# A nanobody against a bacterial URI-domain endonuclease

The target is a bacterial endonuclease containing a URI domain, and the sequence here may be one domain of the protein. The site spans helices, strands and loops, mostly in its C-terminal half.

Target sequence: MDGEAAPREKRYWVYILRCADGTLYTGITNDVPRRLAAHNSGRGAKYTRGRGPVELVYREACGEKSAALRREAAVKRLSREEKLRLMGEVCQ

The binder begins as this 125-residue nanobody: EVQLVESGGGVVQPGRSLRLSCAASGFLFRLMAMHWVRQAPGKGLEWIGNIDFEGNTNYNPSLKSLVTISRDDSTNTLYLQMNSLRAEDTAIYYCARQSPLVYSTSGNLSAFDSWGKGTLVTVSS

All structures and outcomes here are computed rather than measured, and real binding may differ. Numbering is sequential along each chain, not by an antibody scheme.

At the start, the binder's CDR1 loop meets target Arg71, Leu78 and Glu82, and CDR2 meets target Arg70 and Arg71. CDR3 runs along the target strand from Glu60 to Gly63 and reaches Glu89 and Val90. Each candidate is made from, and compared with, the best design so far, called the baseline.

## CDR1 and the C-terminal helix

Which label fits M32Y in CDR1 together with S104T in CDR3: beneficial, detrimental or neutral?

Result: Highly beneficial, by prediction, and this candidate becomes the baseline. Binder Met32 only grazes target Leu86 and Glu89, whereas Tyr32 rests against both and hydrogen-bonds to Glu89. Binder Phe27 and the Leu28 backbone also engage that glutamate, and binder Leu31 reaches target Leu86, although binder Arg97 loses its salt bridge to Glu89.

A ring carrying a hydroxyl plausibly suits this partly oily, partly acidic patch. Position 104 makes no lasting contact before or after, but the substitutions arrive together, so neither can claim the gain alone.

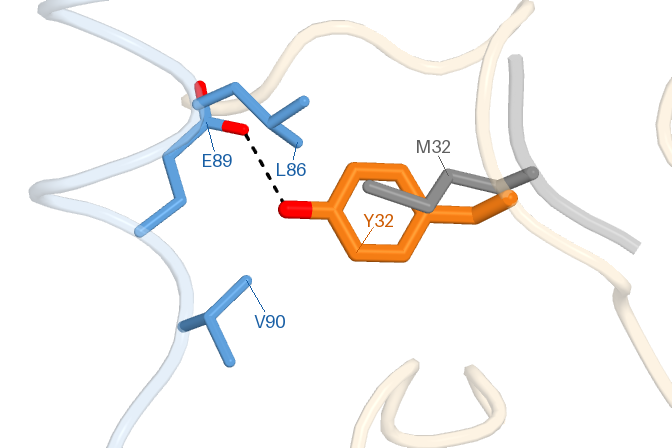
M32Y beside target Leu86, Glu89 and Val90, with the old side chain gray, the new one orange and target residues blue. Only one of the repeated predictions is pictured each time, with dashes for its possible hydrogen bonds; the discussion ignores those that don't recur across predictions.

If you try G26D and R30L, both in CDR1, what do you anticipate for binding?

Result: Essentially no predicted change, so the baseline stays. Binder Asp26, like the glycine, only skims target Arg85 and Glu89. Leu30 gives up the arginine's salt bridge to target Glu82, while binder Leu28 gains contact with target Leu86. The bridge may be dispensable, or its loss may be offset.

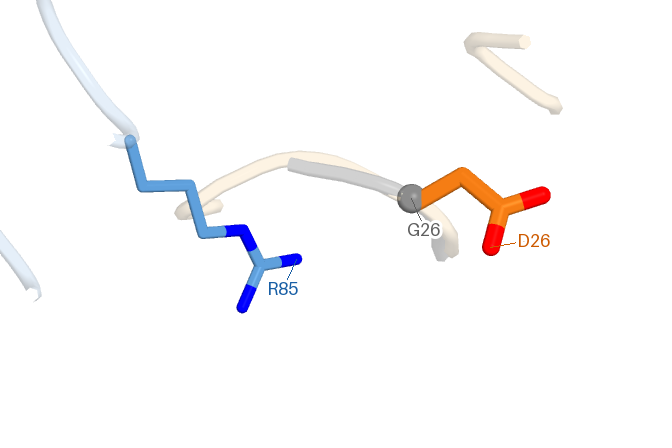
G26D beside target Arg85.

## CDR3 and the target strand

Is binding gained or reduced with P100I in CDR3?

Result: Reduced, in the prediction. Binder Pro100 lies against target Val90 and makes a backbone-to-backbone hydrogen bond with target Ala61. Isoleucine keeps the packing but loses the bond, and binder Phe27 and Tyr32 let go of target Glu89 and Leu86, respectively. Proline's ring may hold the backbone in a shape that pairs with the strand.

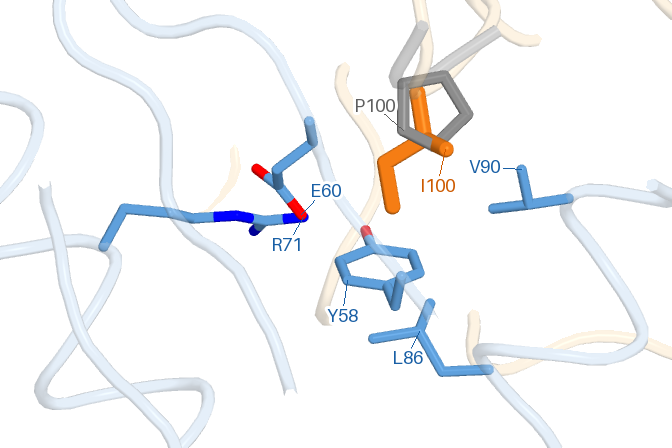
P100I among target Tyr58, Glu60, Arg71, Leu86 and Val90.

Would you call Y103A, further along CDR3, beneficial, detrimental or neutral?

Result: Detrimental, as modelled. Binder Tyr103 covers target Ala61, Cys62 and Gly63, which alanine hardly reaches. Small residues leave a strand's backbone accessible, and a broad ring probably makes good use of that surface.

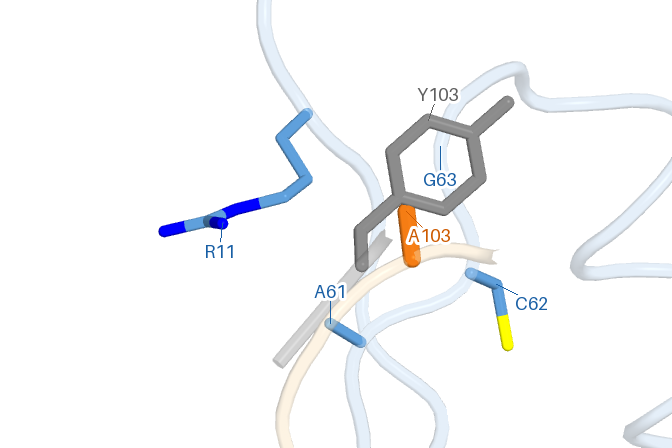
Y103A beside target Arg11, Ala61, Cys62 and Gly63.

What would you expect from L101V and S106V together in CDR3?

Result: A large decline in predicted binding. Binder Leu101 nestles against target Arg59 and Val90, while the shorter valine merely brushes Ala61 and Val90. Binder Pro100 picks up target Glu60, and position 106 has no stable contact either way. Lost reach at 101 is a plausible cause, though the pair does not isolate it.

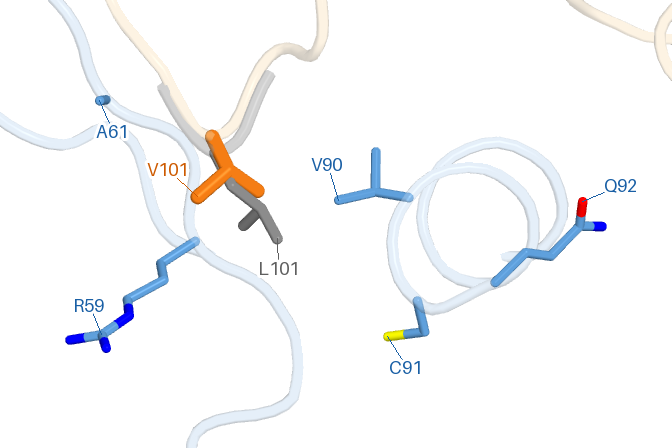
L101V among target Arg59, Ala61, Val90, Cys91 and Gln92.

Does S106T alone in CDR3 strengthen or weaken binding?

Result: Predicted binding strengthens, and Thr106 joins Tyr32 and Thr104 in the baseline. The serine has no consistent partner, and threonine only grazes target Met1. So faint a contact does not explain the gain, though a branched side chain might influence the loop's shape.

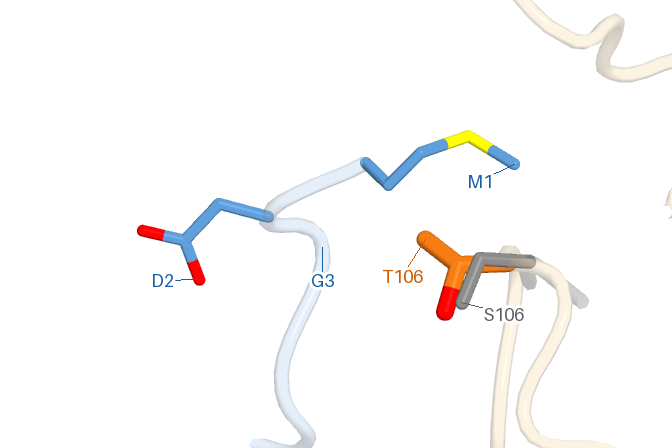
S106T near target Met1, Asp2 and Gly3.

## The helical face and the patch around target Val90

Is L31D in CDR1 beneficial, detrimental or neutral?

Result: Strongly detrimental, by prediction. Binder Leu31 sits against target Leu78 and Leu86, with its backbone hydrogen-bonded to target Arg71. The aspartate candidate cannot be placed reliably, so its contacts are unknown. Burying a charge against those leucines would likely be costly.

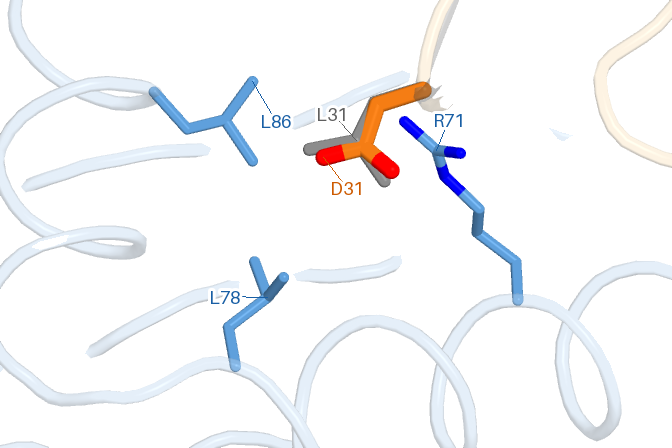
L31D laid onto the earlier design's pose, with target Arg71, Leu78 and Leu86.

Suppose you combine R30K in CDR1 with P100Y in CDR3. What happens to binding?

Result: A steep computed decline, with no trustworthy arrangement of the complex. In the baseline, binder Arg30 pairs with target Glu82, and Pro100 meets target Ala61 and Val90. Lysine preserves the charge, whereas tyrosine adds bulk and removes proline's constraint. That makes P100Y the likelier culprit, but it is not tested alone.

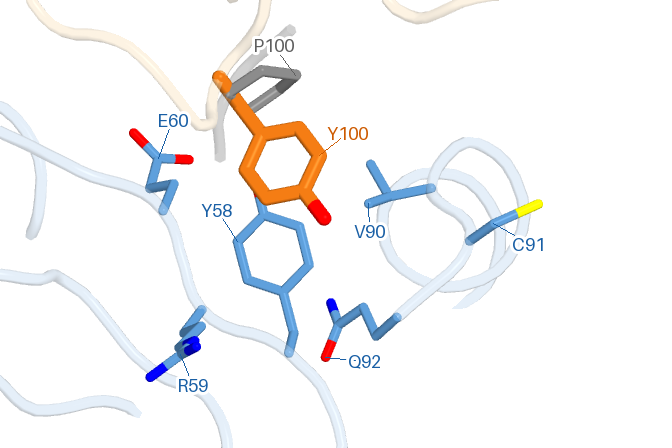
P100Y among target Tyr58, Arg59, Glu60 and Val90.

Is binding gained or reduced when E54D in CDR2 accompanies L101F in CDR3?

Result: Greatly reduced, as predicted, and the binder's placement becomes uncertain. Baseline Glu54 lies along target Arg70 and forms a salt bridge with it, while Leu101 now touches target Gln92 as well as Arg59 and Val90. Aspartate shortens the acid's reach and phenylalanine needs more room, so either could be responsible.

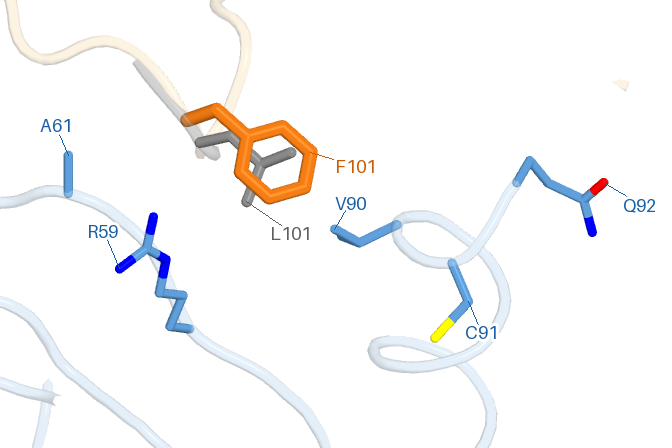
L101F, from the paired candidate, among target Arg59, Ala61, Val90 and Gln92.

How would you label L101F by itself: beneficial, detrimental or neutral?

Result: Strongly detrimental in the model. The ring still meets target Arg59 and Val90 but lacks leucine's contact with Gln92, suggesting that shape matters here as well as hydrophobicity. L101F suffices for a large predicted loss, and the effect of E54D remains unknown.

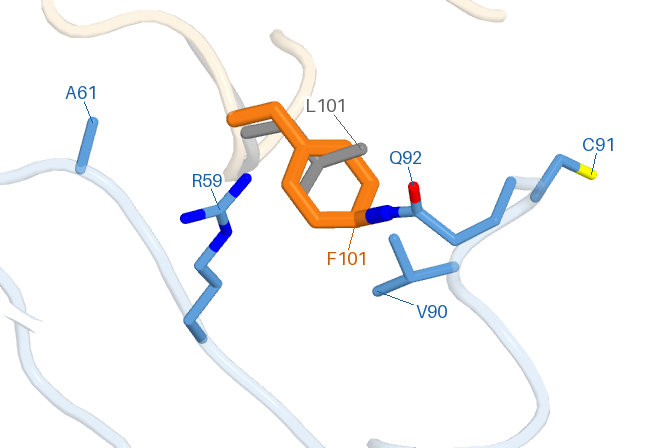
L101F alone among target Arg59, Ala61, Val90 and Gln92.

What outcome do you anticipate for L28H in CDR1?

Result: A large drop in predicted binding. Binder Leu28 leans on target Glu82 and Arg85, and its backbone hydrogen-bonds to target Glu89. Histidine keeps all of this and adds a hydrogen bond to Arg85, so the contacts do not account for the drop. An extra hydrogen bond need not repay the cost of stripping water from polar groups.

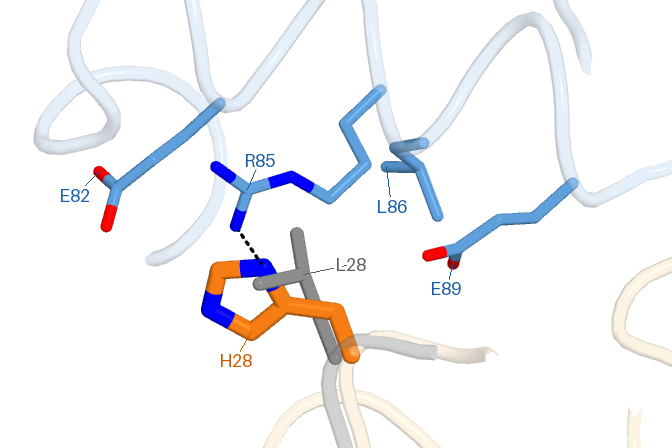
L28H beside target Glu82, Arg85, Leu86 and Glu89.

Does binding rise or fall with Y32I in CDR1?

Result: It is predicted to fall sharply. In this baseline, binder Tyr32 presses against target Leu86 and Val90 and hydrogen-bonds to Glu89. With isoleucine, no dependable binding geometry emerges. A shorter side chain without a hydroxyl probably cannot serve both the nonpolar patch and the acid.

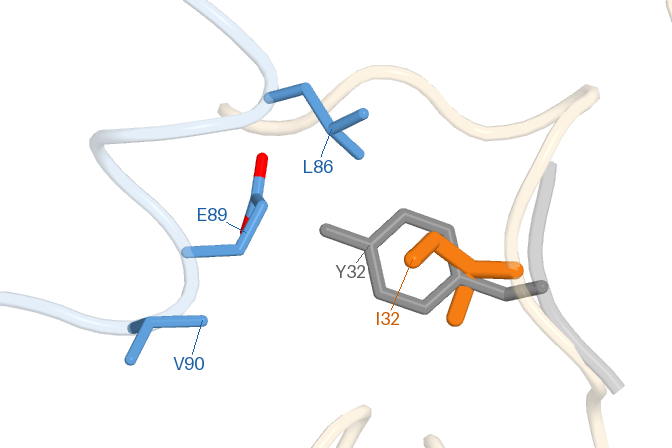
Y32I beside target Leu86, Glu89 and Val90.

## CDR2 and the target's helical arginines

Beneficial, detrimental or neutral: which describes F53G in CDR2?

Result: Very detrimental to computed binding. Binder Phe53 lies against target Arg71, and glycine retains no lasting contact. Aromatic rings pack well against arginine, so losing that surface is a likely cause. Glycine may also loosen the loop.

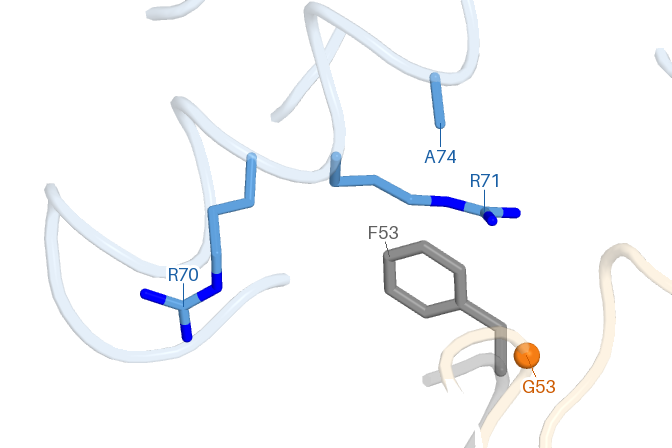
F53G beside target Arg70, Arg71 and Ala74.

## CDR3 between the strand and the C-terminus

If you put L101Y into CDR3, what do you expect of binding?

Result: A large modelled decline. Like phenylalanine, tyrosine keeps target Arg59 and Val90 but loses Gln92. With both rings faring poorly, as does the candidate containing valine, this spot appears to prefer leucine's size and shape.

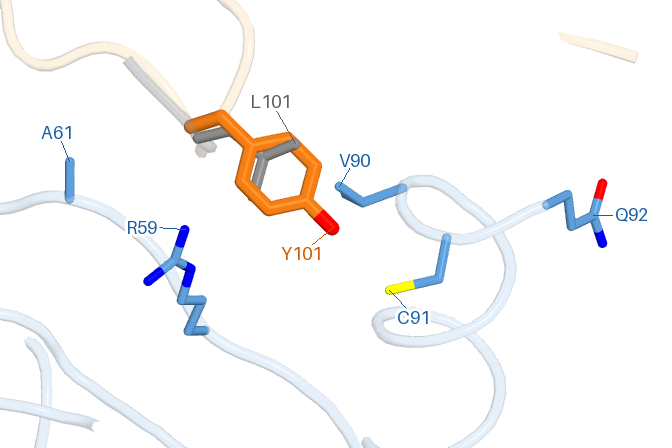
L101Y among target Arg59, Ala61, Val90 and Gln92.

Is binding gained or reduced with Y103K and T106L, both in CDR3?

Result: Much reduced, by prediction. Binder Lys103 still touches target Cys62 and Gly63, but it loses Ala61 and brings a positive charge close to target Arg11. Leu106 loses threonine's faint touch on target Met1. Repulsion and the missing ring may both matter, and T106L may contribute too.

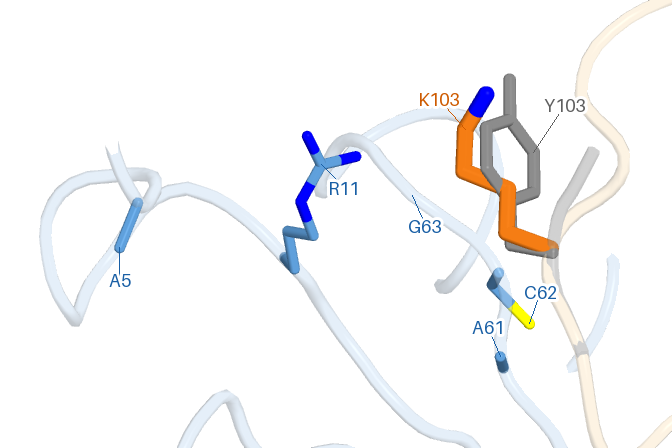
Y103K beside target Arg11, Ala61, Cys62 and Gly63.

Which label would you give P100H in CDR3: beneficial, detrimental or neutral?

Result: Strongly detrimental, as computed. Histidine preserves proline's backbone bond to target Ala61 and its packing with Val90. It also meets target Glu60 and hydrogen-bonds to Tyr58 and Arg71, so the local contacts do not explain the loss. As with P100I, however, binder Tyr32 loses target Leu86, hinting that a larger residue here disturbs CDR1's fit.

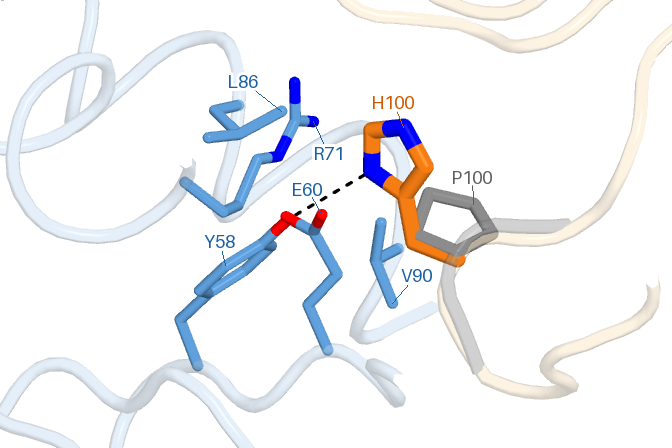
P100H among target Tyr58, Glu60, Arg71, Leu86 and Val90.

## CDR1 and the charges on the C-terminal helix

What do you anticipate from L28D together with Y32K in CDR1?

Result: A large decline in expected binding. Binder Asp28 forms a salt bridge with target Arg85, and Lys32 forms one with target Glu89. Yet the packing of the old leucine on target Glu82 and Arg85 disappears, as does that of the tyrosine on Leu86 and Val90. Binder Leu31 and Leu101 also lose target Leu86 and Val90, respectively. The charge pairs seem a poor exchange for nonpolar contact.

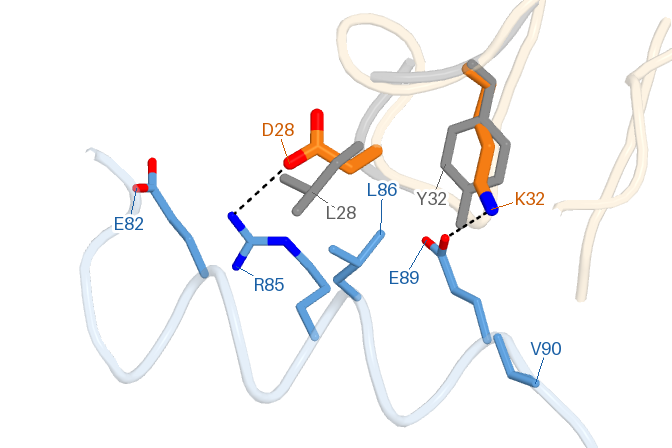
L28D and Y32K beside target Glu82, Arg85, Leu86, Glu89 and Val90.

Do R30Y and Y32E, both in CDR1, raise or lower binding?

Result: They lower predicted binding greatly, leaving the binder without a convincing position. Binder Arg30's bridge to target Glu82 is no longer possible, and Glu32 would put an acid near target Glu89, where tyrosine offered a hydrogen bond. Since an earlier candidate tolerates losing Arg30, suspicion falls on Y32E, without proof.

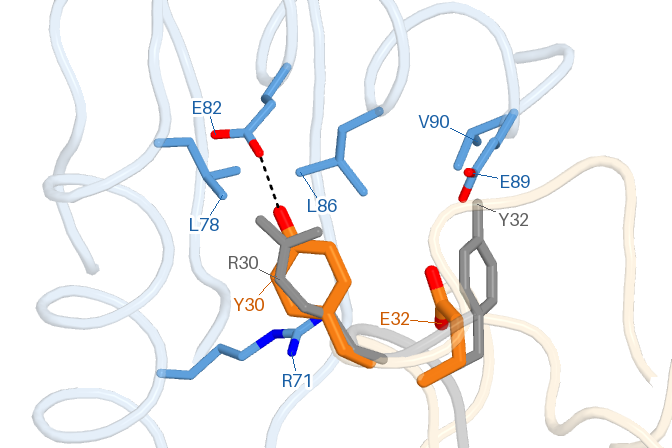
Y32E and R30Y among target Arg71, Leu78, Glu82, Leu86, Glu89 and Val90.

## CDR3 and the target's N-terminus

Is T106E in CDR3 beneficial, detrimental or neutral?

Result: Detrimental, in the prediction. Binder Thr106 brushes target Met1, while glutamate finds no regular partner. Repulsion from target Asp2 is conceivable, but the contacts offer no clear explanation.

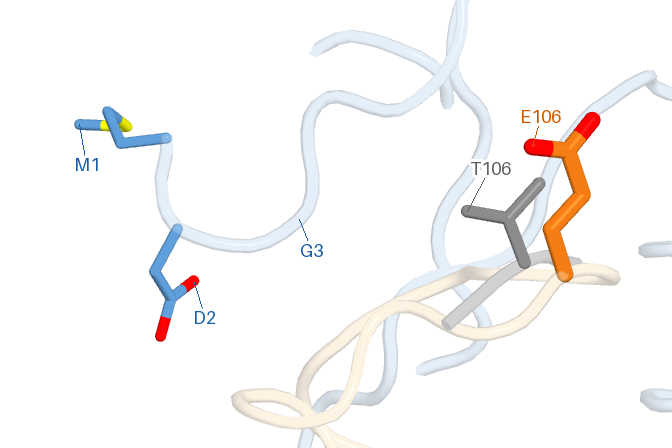
T106E near target Met1, Asp2 and Gly3.

## The whole interface

The best design carries M32Y, S104T and S106T, and it is predicted to bind far better than the starting nanobody, with a confidently modelled interface.

Its sequence: EVQLVESGGGVVQPGRSLRLSCAASGFLFRLYAMHWVRQAPGKGLEWIGNIDFEGNTNYNPSLKSLVTISRDDSTNTLYLQMNSLRAEDTAIYYCARQSPLVYTTTGNLSAFDSWGKGTLVTVSS

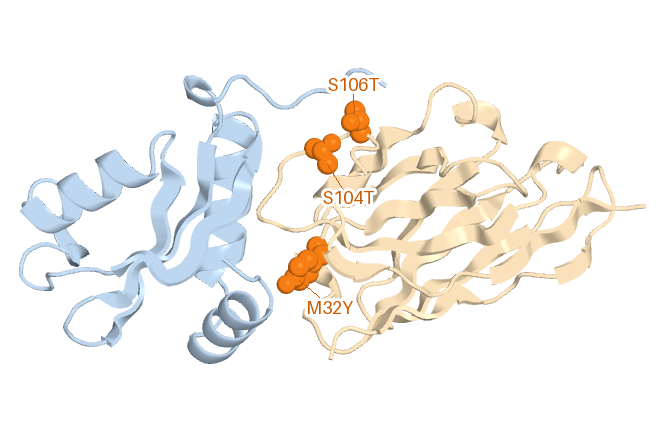
The final complex, with the target pale blue, the binder pale orange and the side chains changed by M32Y, S104T and S106T as orange spheres.

On the helical face, the predictions favor nonpolar packing supported by hydrogen bonds: binder Leu28 along target Glu82 and Arg85, Leu31 against target Leu78 and Leu86, and Tyr32 covering target Leu86 and Val90 while bonding to Glu89. In CDR2 they favor the Phe53 ring on target Arg71. Binder Glu54 pairs with target Arg70, though its worth is not isolated, and binder Arg30 appears more replaceable.

Along the strand, they favor binder Pro100 with its backbone bonded to target Ala61, a leucine at 101 between target Arg59, Val90 and Gln92, and the broad Tyr103 ring over target Ala61 to Gly63. At binder position 106, threonine is preferred to serine or glutamate, for unclear reasons.

The predictions argue against histidine at binder position 28, an acid at 31, isoleucine at 32, larger residues at 100, aromatic rings at 101, and removing the rings at 53 or 103. Against this target, they favor keeping well-fitted packing over trading it for extra salt bridges or hydrogen bonds.